# A minibinder against a Thioalkalivibrio pyridoxamine 5'-phosphate oxidase family protein

The starting design was a 73-residue minibinder that met its target, a pyridoxamine 5'-phosphate oxidase family protein from an unclassified Thioalkalivibrio, through a helix, a strand and a C-terminal loop. All structures and outcomes here are model predictions, and none was measured in an experiment.

Target sequence: MIADDHDIQRFEDLLQQFDHAMLVSVARDGTLHARPMAIAESDGAVLRFATSNRSAKTAEVAMDPRVSVVMQGNGTYLAVSGTASVSEEPARIRQLWQPAWRPWFPEGPDDPSLVLLEVDPERAEYWDRKGARRLEYLWEAGKALATGRRVSEEALSGHGKFFFG

Starting binder: GDDDDDDDGLEPFDVIFPPGTDLDAALFFAADFAFADNRPNIVYITIWEDEDGNVIVRFYVPDDDAPYPALAQ

Here is the predicted structure of the unmutated complex.
């Protein structure tokens, strides 16, 4: 019933190990559009990405904010589904700025195209050698609450709607 | 999705999975491929199910002359 703190903490610790993720959005025709993106920040299960306010992904998110974020490495698979929003927080952007972003944002941390895409988690799953875990995040009073449970392998095989169901 | 621009500096290639392929599996394959060492510079991916039930993963890489940063997609 109440989430296992071990599962929640393990998922959030695993998130810290990834520098890049696949951001998946829904196009108007129902096709999934995905692209690798550098993770600017992970704050618990809230993910922030540096992106351009001129990109197709920011327009797609404005029309349909449902997204999934997929990460994979070292025999571990992580997924977060939730709601994306775009923000122009200049102070946070300067704090998160990385010199490696310069080729895409030539004016540096003050580049007018540079915005943050924030993914607020609603559901997360991870798979490792011990099996699958599923977490559900509820947003109450501005605070995410997580719950977790084991998932059968049979449920995983039918998970084609995980990202948008 | 750009505005149906044919000459956007991206070259596509497809990986096709048979009917019944789990969409989550196709997504994790796409992520594993995109982040593998020595892979092409993949900047964009589309995934859909065709009329026969195949799951199509289309990867896009820049032409040699087109700079496409991953963050800008």
């Amino acid at each position: 019933m109440i989430a296992d703190d071990h599962d929640i903490q393990r998922f959030e610790d695993l998130l810290q190990q990834f520098d890049h993720a696949m951001l998946v959005s829904v196009a108007r025709d129902g096709t999934l559009h995905a692209r690798p993106m550098a993770i600017a920040e992970s704050d618990g299960a809230v993910l922030r990405f540096a992106t351009s306010n001129r990109s197709a992904k920011t327009a797609e998110v404005a029309m349909d904010p449902r997204v999934s974020v997929v990460m994979q490495g070292n025999g571990t698979y992580l997924a977060v589904s939730g709601t994306a929003s775009v923000s122009e927080e200049p102070a946070r952007i300067r704090q998160l700025w990385q010199p490696a972003w310069r080729p895409w944002f030539p004016e540096g941390p003050d580049d007018p195209s540079l915005v943050l895409l924030e993914v607020d988690p609603e559901r997360a799953e991870y798979w490792d050698r011990k099996g699958a875990r599923r977490l559900e995040y509820l947003w109450e009073a501005g605070k995410a609450l997580a719950t977790g449970r084991r998932v059968s392998e049979e449920a995983l095989s039918g998970h084609g709607k995980f990202f948008f169901g | 999705g750009d505005d149906d621009d044919d000459d956007d500096g991206l070259e596509p290639f497809d990986v096709i999975f048979p009917p019944g392929t789990d969409l989550d599996a196709a997504l994790f394959f796409a992520a594993d491929f995109a982040f593998a060492d020595n892979r092409p510079n993949i900047v964009y991916i589309t995934i859909w199910e065709d009329e026969d039930g195949n799951v199509i993963v289309r990867f896009y890489v820049p032409d040699d002359d087109a700079p496409y940063p991953a963050l800008a997609q």

The binder's helix laid Leu27, Phe28, Ala31 and Phe35 across a largely nonpolar target surface that included Met22, Val24, Val70 and Tyr77. Its second strand paired with a target strand, Ile45 and Ile47 making backbone hydrogen bonds to the target's Ala34 and Leu32. Its loop reached the target's Lys57, Trp104 and Phe105.

## The helix and its neighbours

The first mutant carried L23D, at a binder helix position with no lasting target contact. It scored below the starting design. The model could not place it reliably, and the contacts did not explain why.

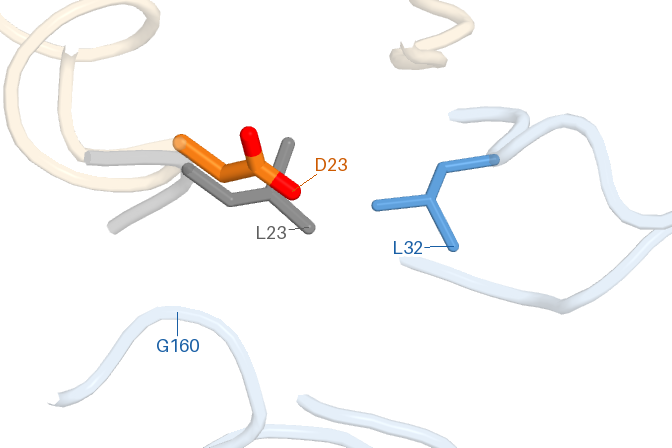
L23D overlaid on the earlier pose near target Leu32 and Gly160, with the old side chain gray, the new one orange and target residues blue. Only one of the repeated predictions is pictured each time, with dashes for its possible hydrogen bonds; only those that persist from model to model count as bonds in the text.

G1P, F28K and D32M came together. The binder's Gly1 had stayed clear of the target, Phe28 had rested against target Val70, Tyr77 and Trp127, and Asp32 had hydrogen-bonded to target Gln72. This mutant underperformed in silico, and its placement was uncertain. Losing the aromatic packing or the hydrogen bond could have mattered, but the changes could not be separated.

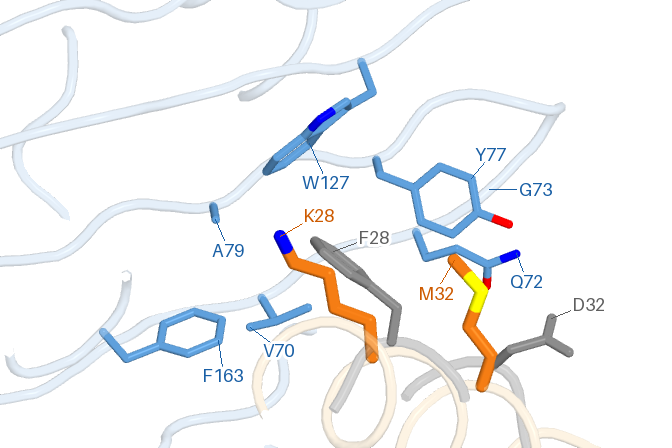
F28K and D32M overlaid on the earlier pose, near target Val70, Gln72, Tyr77 and Trp127.

L27F and T46Y enlarged two binder residues: Leu27, nestled among target Val24, Leu32 and Phe163, and Thr46, which lay against target Thr31 and His33. The pair scored below the running best, with no dependable binding geometry. Either new ring may have crowded a site that already fitted.

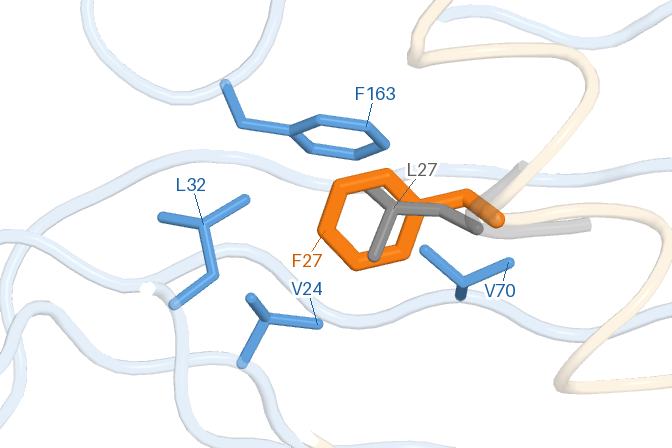
L27F overlaid on the earlier pose, among target Val24, Leu32, Val70 and Phe163.

Another mutant combined D22S, L27K and I42E. Besides replacing Leu27, it altered the binder's Asp22, which grazed the target's tail around His159, and Ile42, which brushed target Pro36. It too underperformed, and the model settled on no clear arrangement. A charge in Leu27's nonpolar niche was a plausible cause, though an untested one on its own.

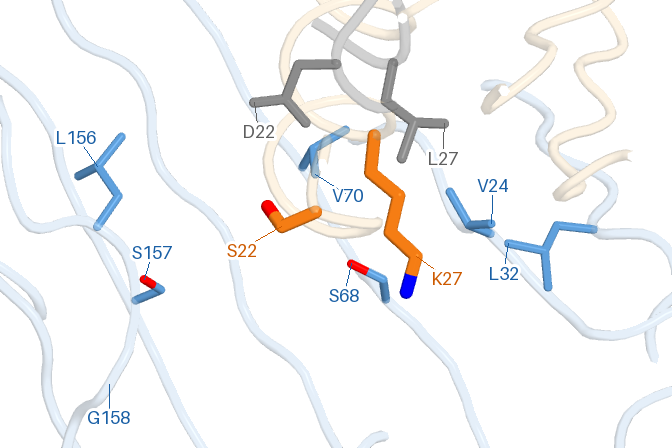
L27K and D22S, with target Val24, Leu32, Val70 and Leu156 to Gly158.

F28V and A72G shrank the binder's Phe28, beside target Tyr77, and its Ala72, which touched target Trp104 and bonded to Lys57 through its backbone. The result fell below the running best, again without a trustworthy complex. Both changes removed nonpolar surface, and glycine may also have loosened the loop.

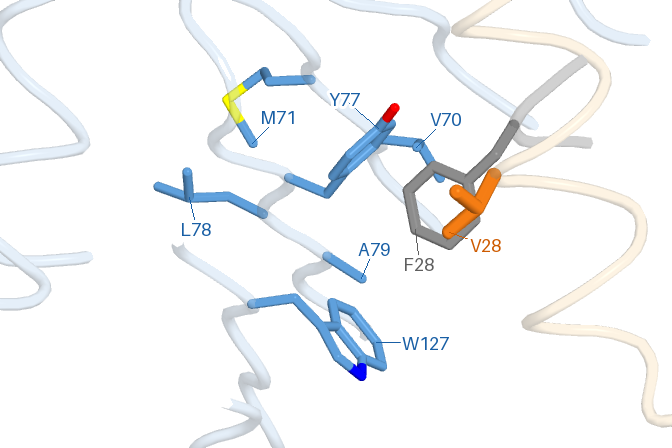
F28V beside target Val70, Tyr77, Ala79 and Trp127.

D22S, D24A and D32Q removed negative charge from the binder. Asp22 had skimmed the target's tail, Asp24 had leaned on its His159, Phe162 and Phe163, and Asp32 had bonded to its Gln72. This mutant scored level with the running best and was set aside. Ser22 now met His159, Ala24 only brushed Gly160, and Gln32 touched Gln72 without the hydrogen bond, while binder Leu71 left target Phe105. These acids appeared dispensable here, unless gains masked losses.

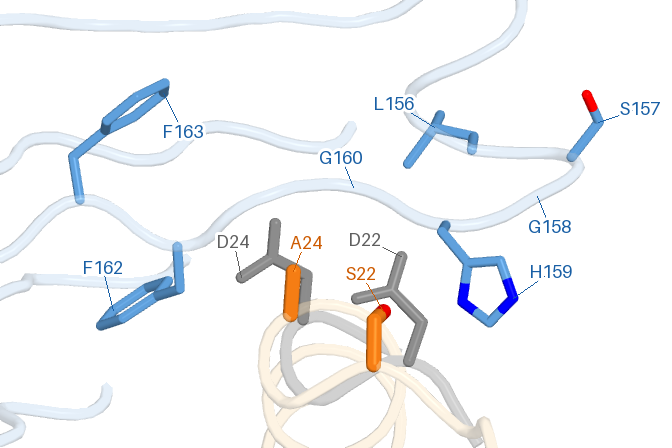
D24A and D22S beside the target's tail, including His159, Gly160, Phe162 and Phe163.

## The strand and the flanking loops

I47L altered a binder strand residue whose backbone paired with target Leu32. It made no appreciable difference and was not kept. Leucine preserved the pairing and added packing against Leu32, suggesting that the main chain mattered more here than the side chain's branching.

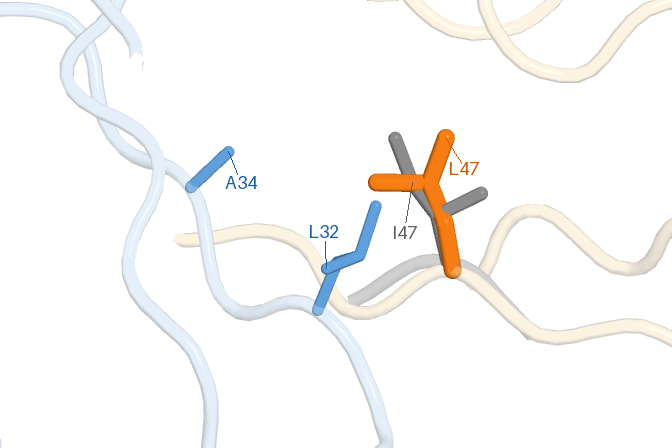
I47L with target Leu32 and Ala34.

Next came D32Q, V43F and Y68W. The binder's Asp32 had bonded to target Gln72, Val43 had lightly touched target Arg35 and Pro36, and Tyr68 had grazed target Trp104. The mutant outperformed the starting design in silico and became the running best.

Gln32 stayed against Gln72 without the bond, Phe43 remained peripheral, and Trp68 had no persistent partner. Binder Phe28 gained target Leu78 and Ala79, but binder Ala31, Phe35 and Tyr44 lost contact with target Met22, His20 and Arg35, respectively. Binder Asp24 also neared the like-charged target Glu125. This mixed picture did not account for the gain, and no single change could be credited.

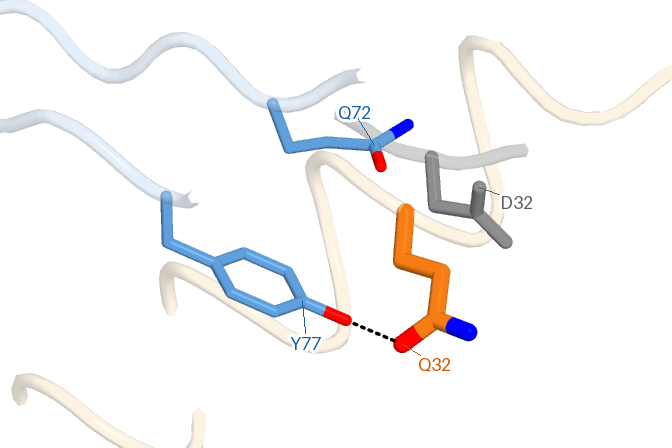
D32Q beside target Gln72 and Tyr77.

G1S changed the binder's first residue, which made no regular contact with the target. The score was essentially unmoved, and glycine stayed. Serine likewise found no partner, as suited a position away from the interface.

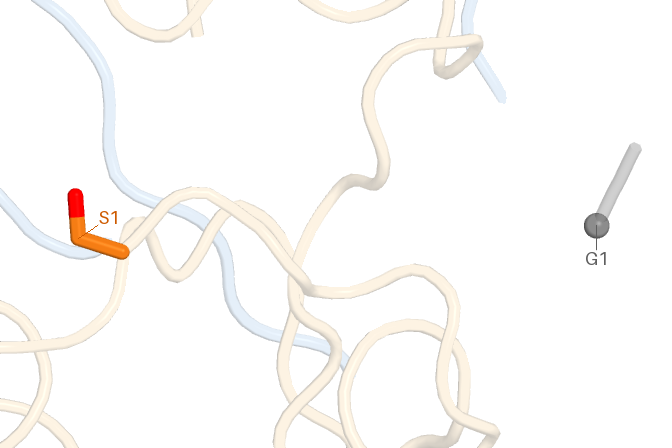
G1S, with the old binder overlaid on the new pose and no target residue near enough to draw.

## The C-terminal loop

A70N replaced a binder alanine that only just reached target Pro36. It scored above the running best and was carried forward. Asn70 lay against target Trp104, binder Pro67 gained target Pro103, and the helix recovered its contacts with target Met22 and His20. The longer side chain probably helped seat the loop against the tryptophan ring.

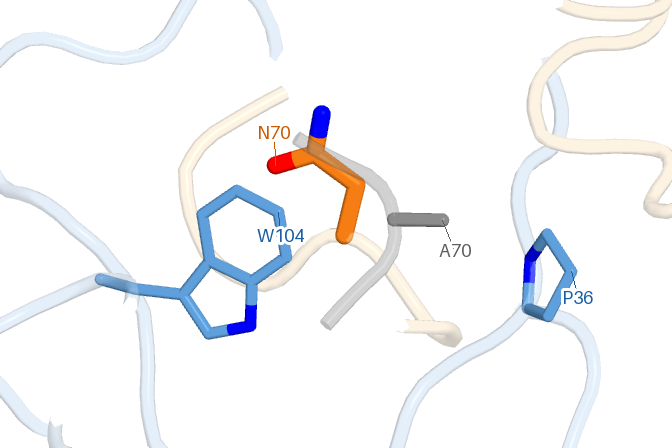
A70N with target Pro36 and Trp104.

L71P and A72L followed. The binder's Leu71 had contacted target Trp101, Trp104 and Phe105 and made a backbone hydrogen bond to Thr51, while Ala72 had touched Trp104. Together they outperformed the running best in silico, and both were kept.

Pro71 gave up Trp101, but its backbone bonded to both Thr51 and Lys57. It and Leu72 each covered Trp104 and Phe105, and binder Gln73 gained a backbone hydrogen bond to target Arg35. Proline may have stiffened the loop while leucine added nonpolar cover, though their shares were unknown.

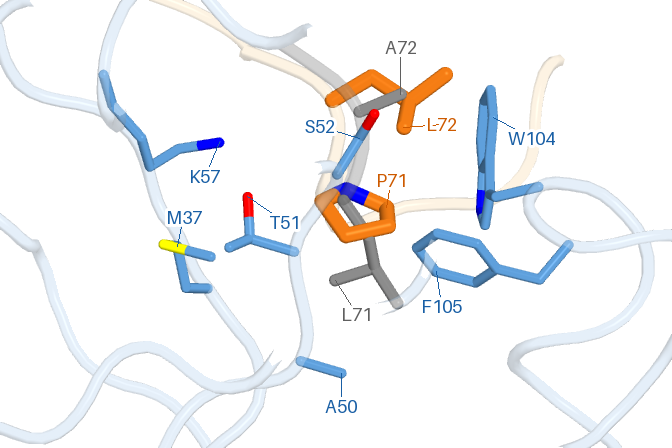
L71P and A72L with target Thr51, Lys57, Trp104 and Phe105.

P71S then replaced that proline, with its bonds to target Thr51 and Lys57 and its packing on the aromatic pair. The mutant scored far below the running best. Ser71 lost those contacts and merely skimmed target His20 and Pro36 to Ala38. Binder Gln73 picked up Lys57, but Pro67 left target Pro103 and Trp104, and Pro69 left target His20. Since leucine and proline had both held this site, serine probably lacked the nonpolar bulk to anchor the loop.

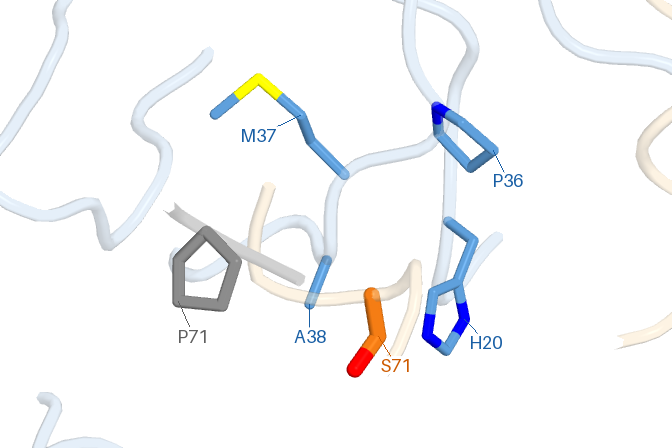
P71S, with the old binder overlaid on the new pose, near target His20, Pro36, Met37 and Ala38.

P69V changed a binder proline seated on target His20, Pro36, Met37 and Ala38. It underperformed in silico. Valine kept all but Pro36, yet binder Pro67 lost target Pro103 and Gln73 lost target Arg35, while Thr46 gained target Thr31. The losses along the loop suggested that proline's ring had helped set its shape.

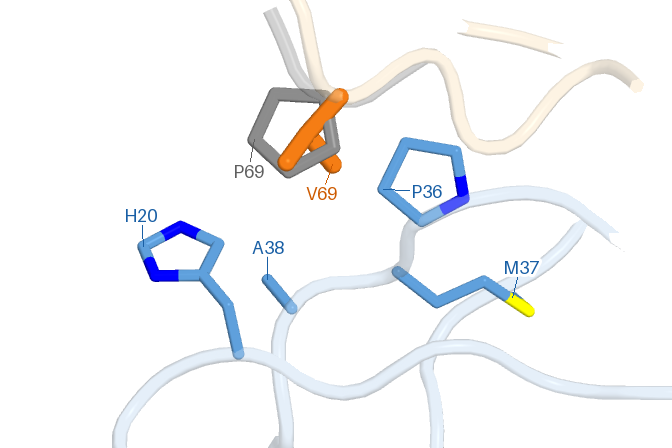
P69V against target His20, Pro36, Met37 and Ala38.

## The helix face and its edges

A34V enlarged a binder helix residue in faint contact with target Met22 and Pro36. This mutant scored above the running best and replaced it. Val34 pressed against Pro36, which binder Phe35 relinquished, and binder Asp24 gained a hydrogen bond to the backbone of target Phe163. The added methyl groups likely filled a small nonpolar gap.

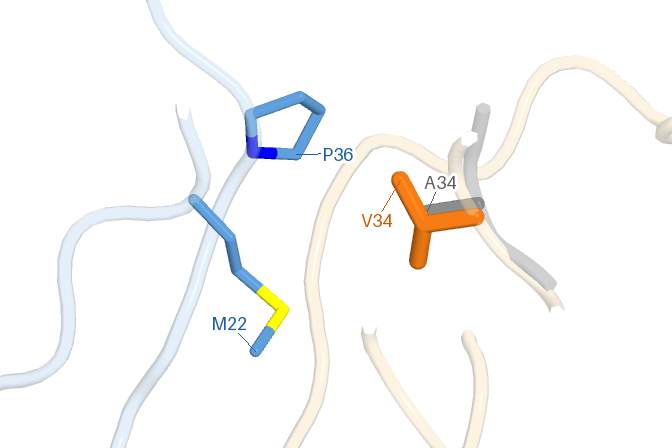
A34V with target Met22 and Pro36.

F28E and Q73N altered the binder's Phe28, by then resting on target Tyr77, and Gln73, which lay along target Arg35 and bonded to it through its backbone. The pair scored on a par with the running best and was not adopted. Glu28 still touched Tyr77 and hydrogen-bonded to target His159, while Asn73 retained the Arg35 contacts. Binder Tyr44 gained a bond to Arg35, and Asp24 traded target Lys161 for His159. In this background position 28 did not need a ring, perhaps because the new polar contact compensated.

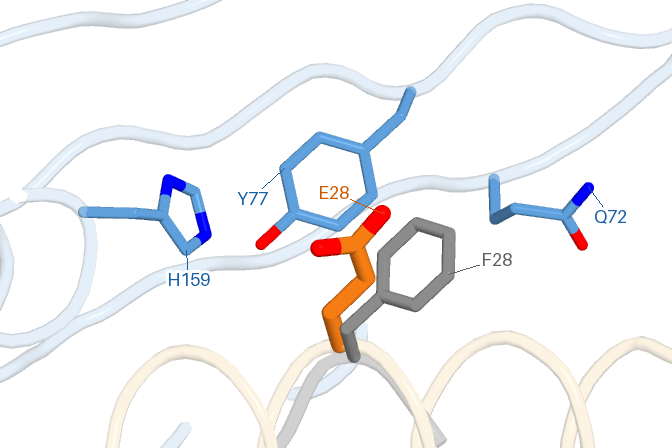
F28E with target Gln72, Tyr77 and His159.

L23D was applied to the current design, where binder Leu23 just brushed target Leu32 and Lys161. It fell far below the running best, and the model could not position it with confidence. Such light contacts hardly explained the drop. Leu23 may instead have supported the binder's own fold, which would fit both occasions on which aspartate was tried.

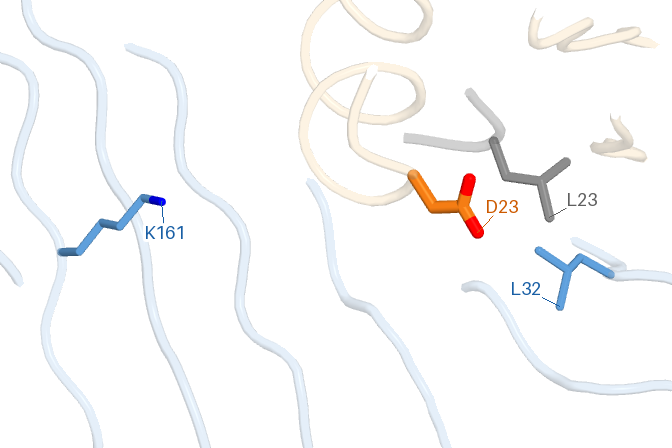
L23D near target Leu32 and Lys161.

## The assembled interface

The overall best design carried D32Q, A34V, V43F, Y68W, A70N, L71P and A72L. It scored far above the starting design, with a confidently predicted interface.

Final binder: GDDDDDDDGLEPFDVIFPPGTDLDAALFFAAQFVFADNRPNIFYITIWEDEDGNVIVRFYVPDDDAPWPNPLQ

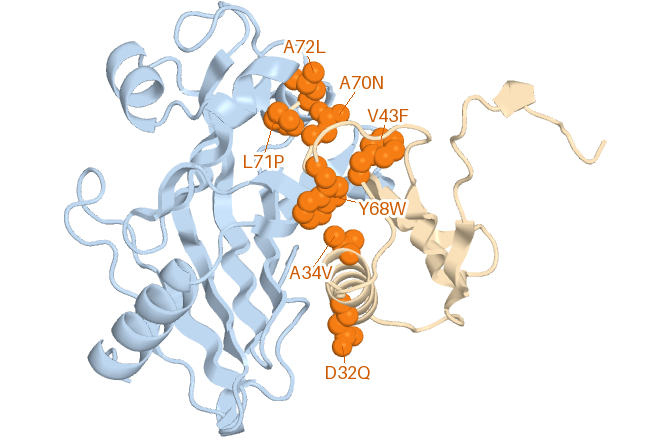
The final complex, with the target pale blue, the binder pale orange and side chains that differ from the start as orange spheres.

The predictions favored a helix with a mostly nonpolar face: Leu27 among target Val24, Leu32, Phe163 and Phe164, Ala31 and Phe35 over target Met22, and Val34 on target Pro36. Binder position 28 accepted phenylalanine or, in one combination, glutamate, and position 32 needed no charge to sit beside target Gln72. The strand kept its backbone pairing from positions 45 and 47 to target Ala34 and Leu32, with isoleucine or leucine serving at 47.

In the binder's loop, the model preferred proline at 69, asparagine at 70, and the nonpolar Pro71 and Leu72 over target Trp104 and Phe105, with backbone bonds to target Thr51, Lys57 and Arg35. It disfavored Asp23, Val69 and Ser71. Lysine or phenylalanine at 27, and lysine or valine at 28, warranted caution on weaker evidence, since each appeared only alongside other changes.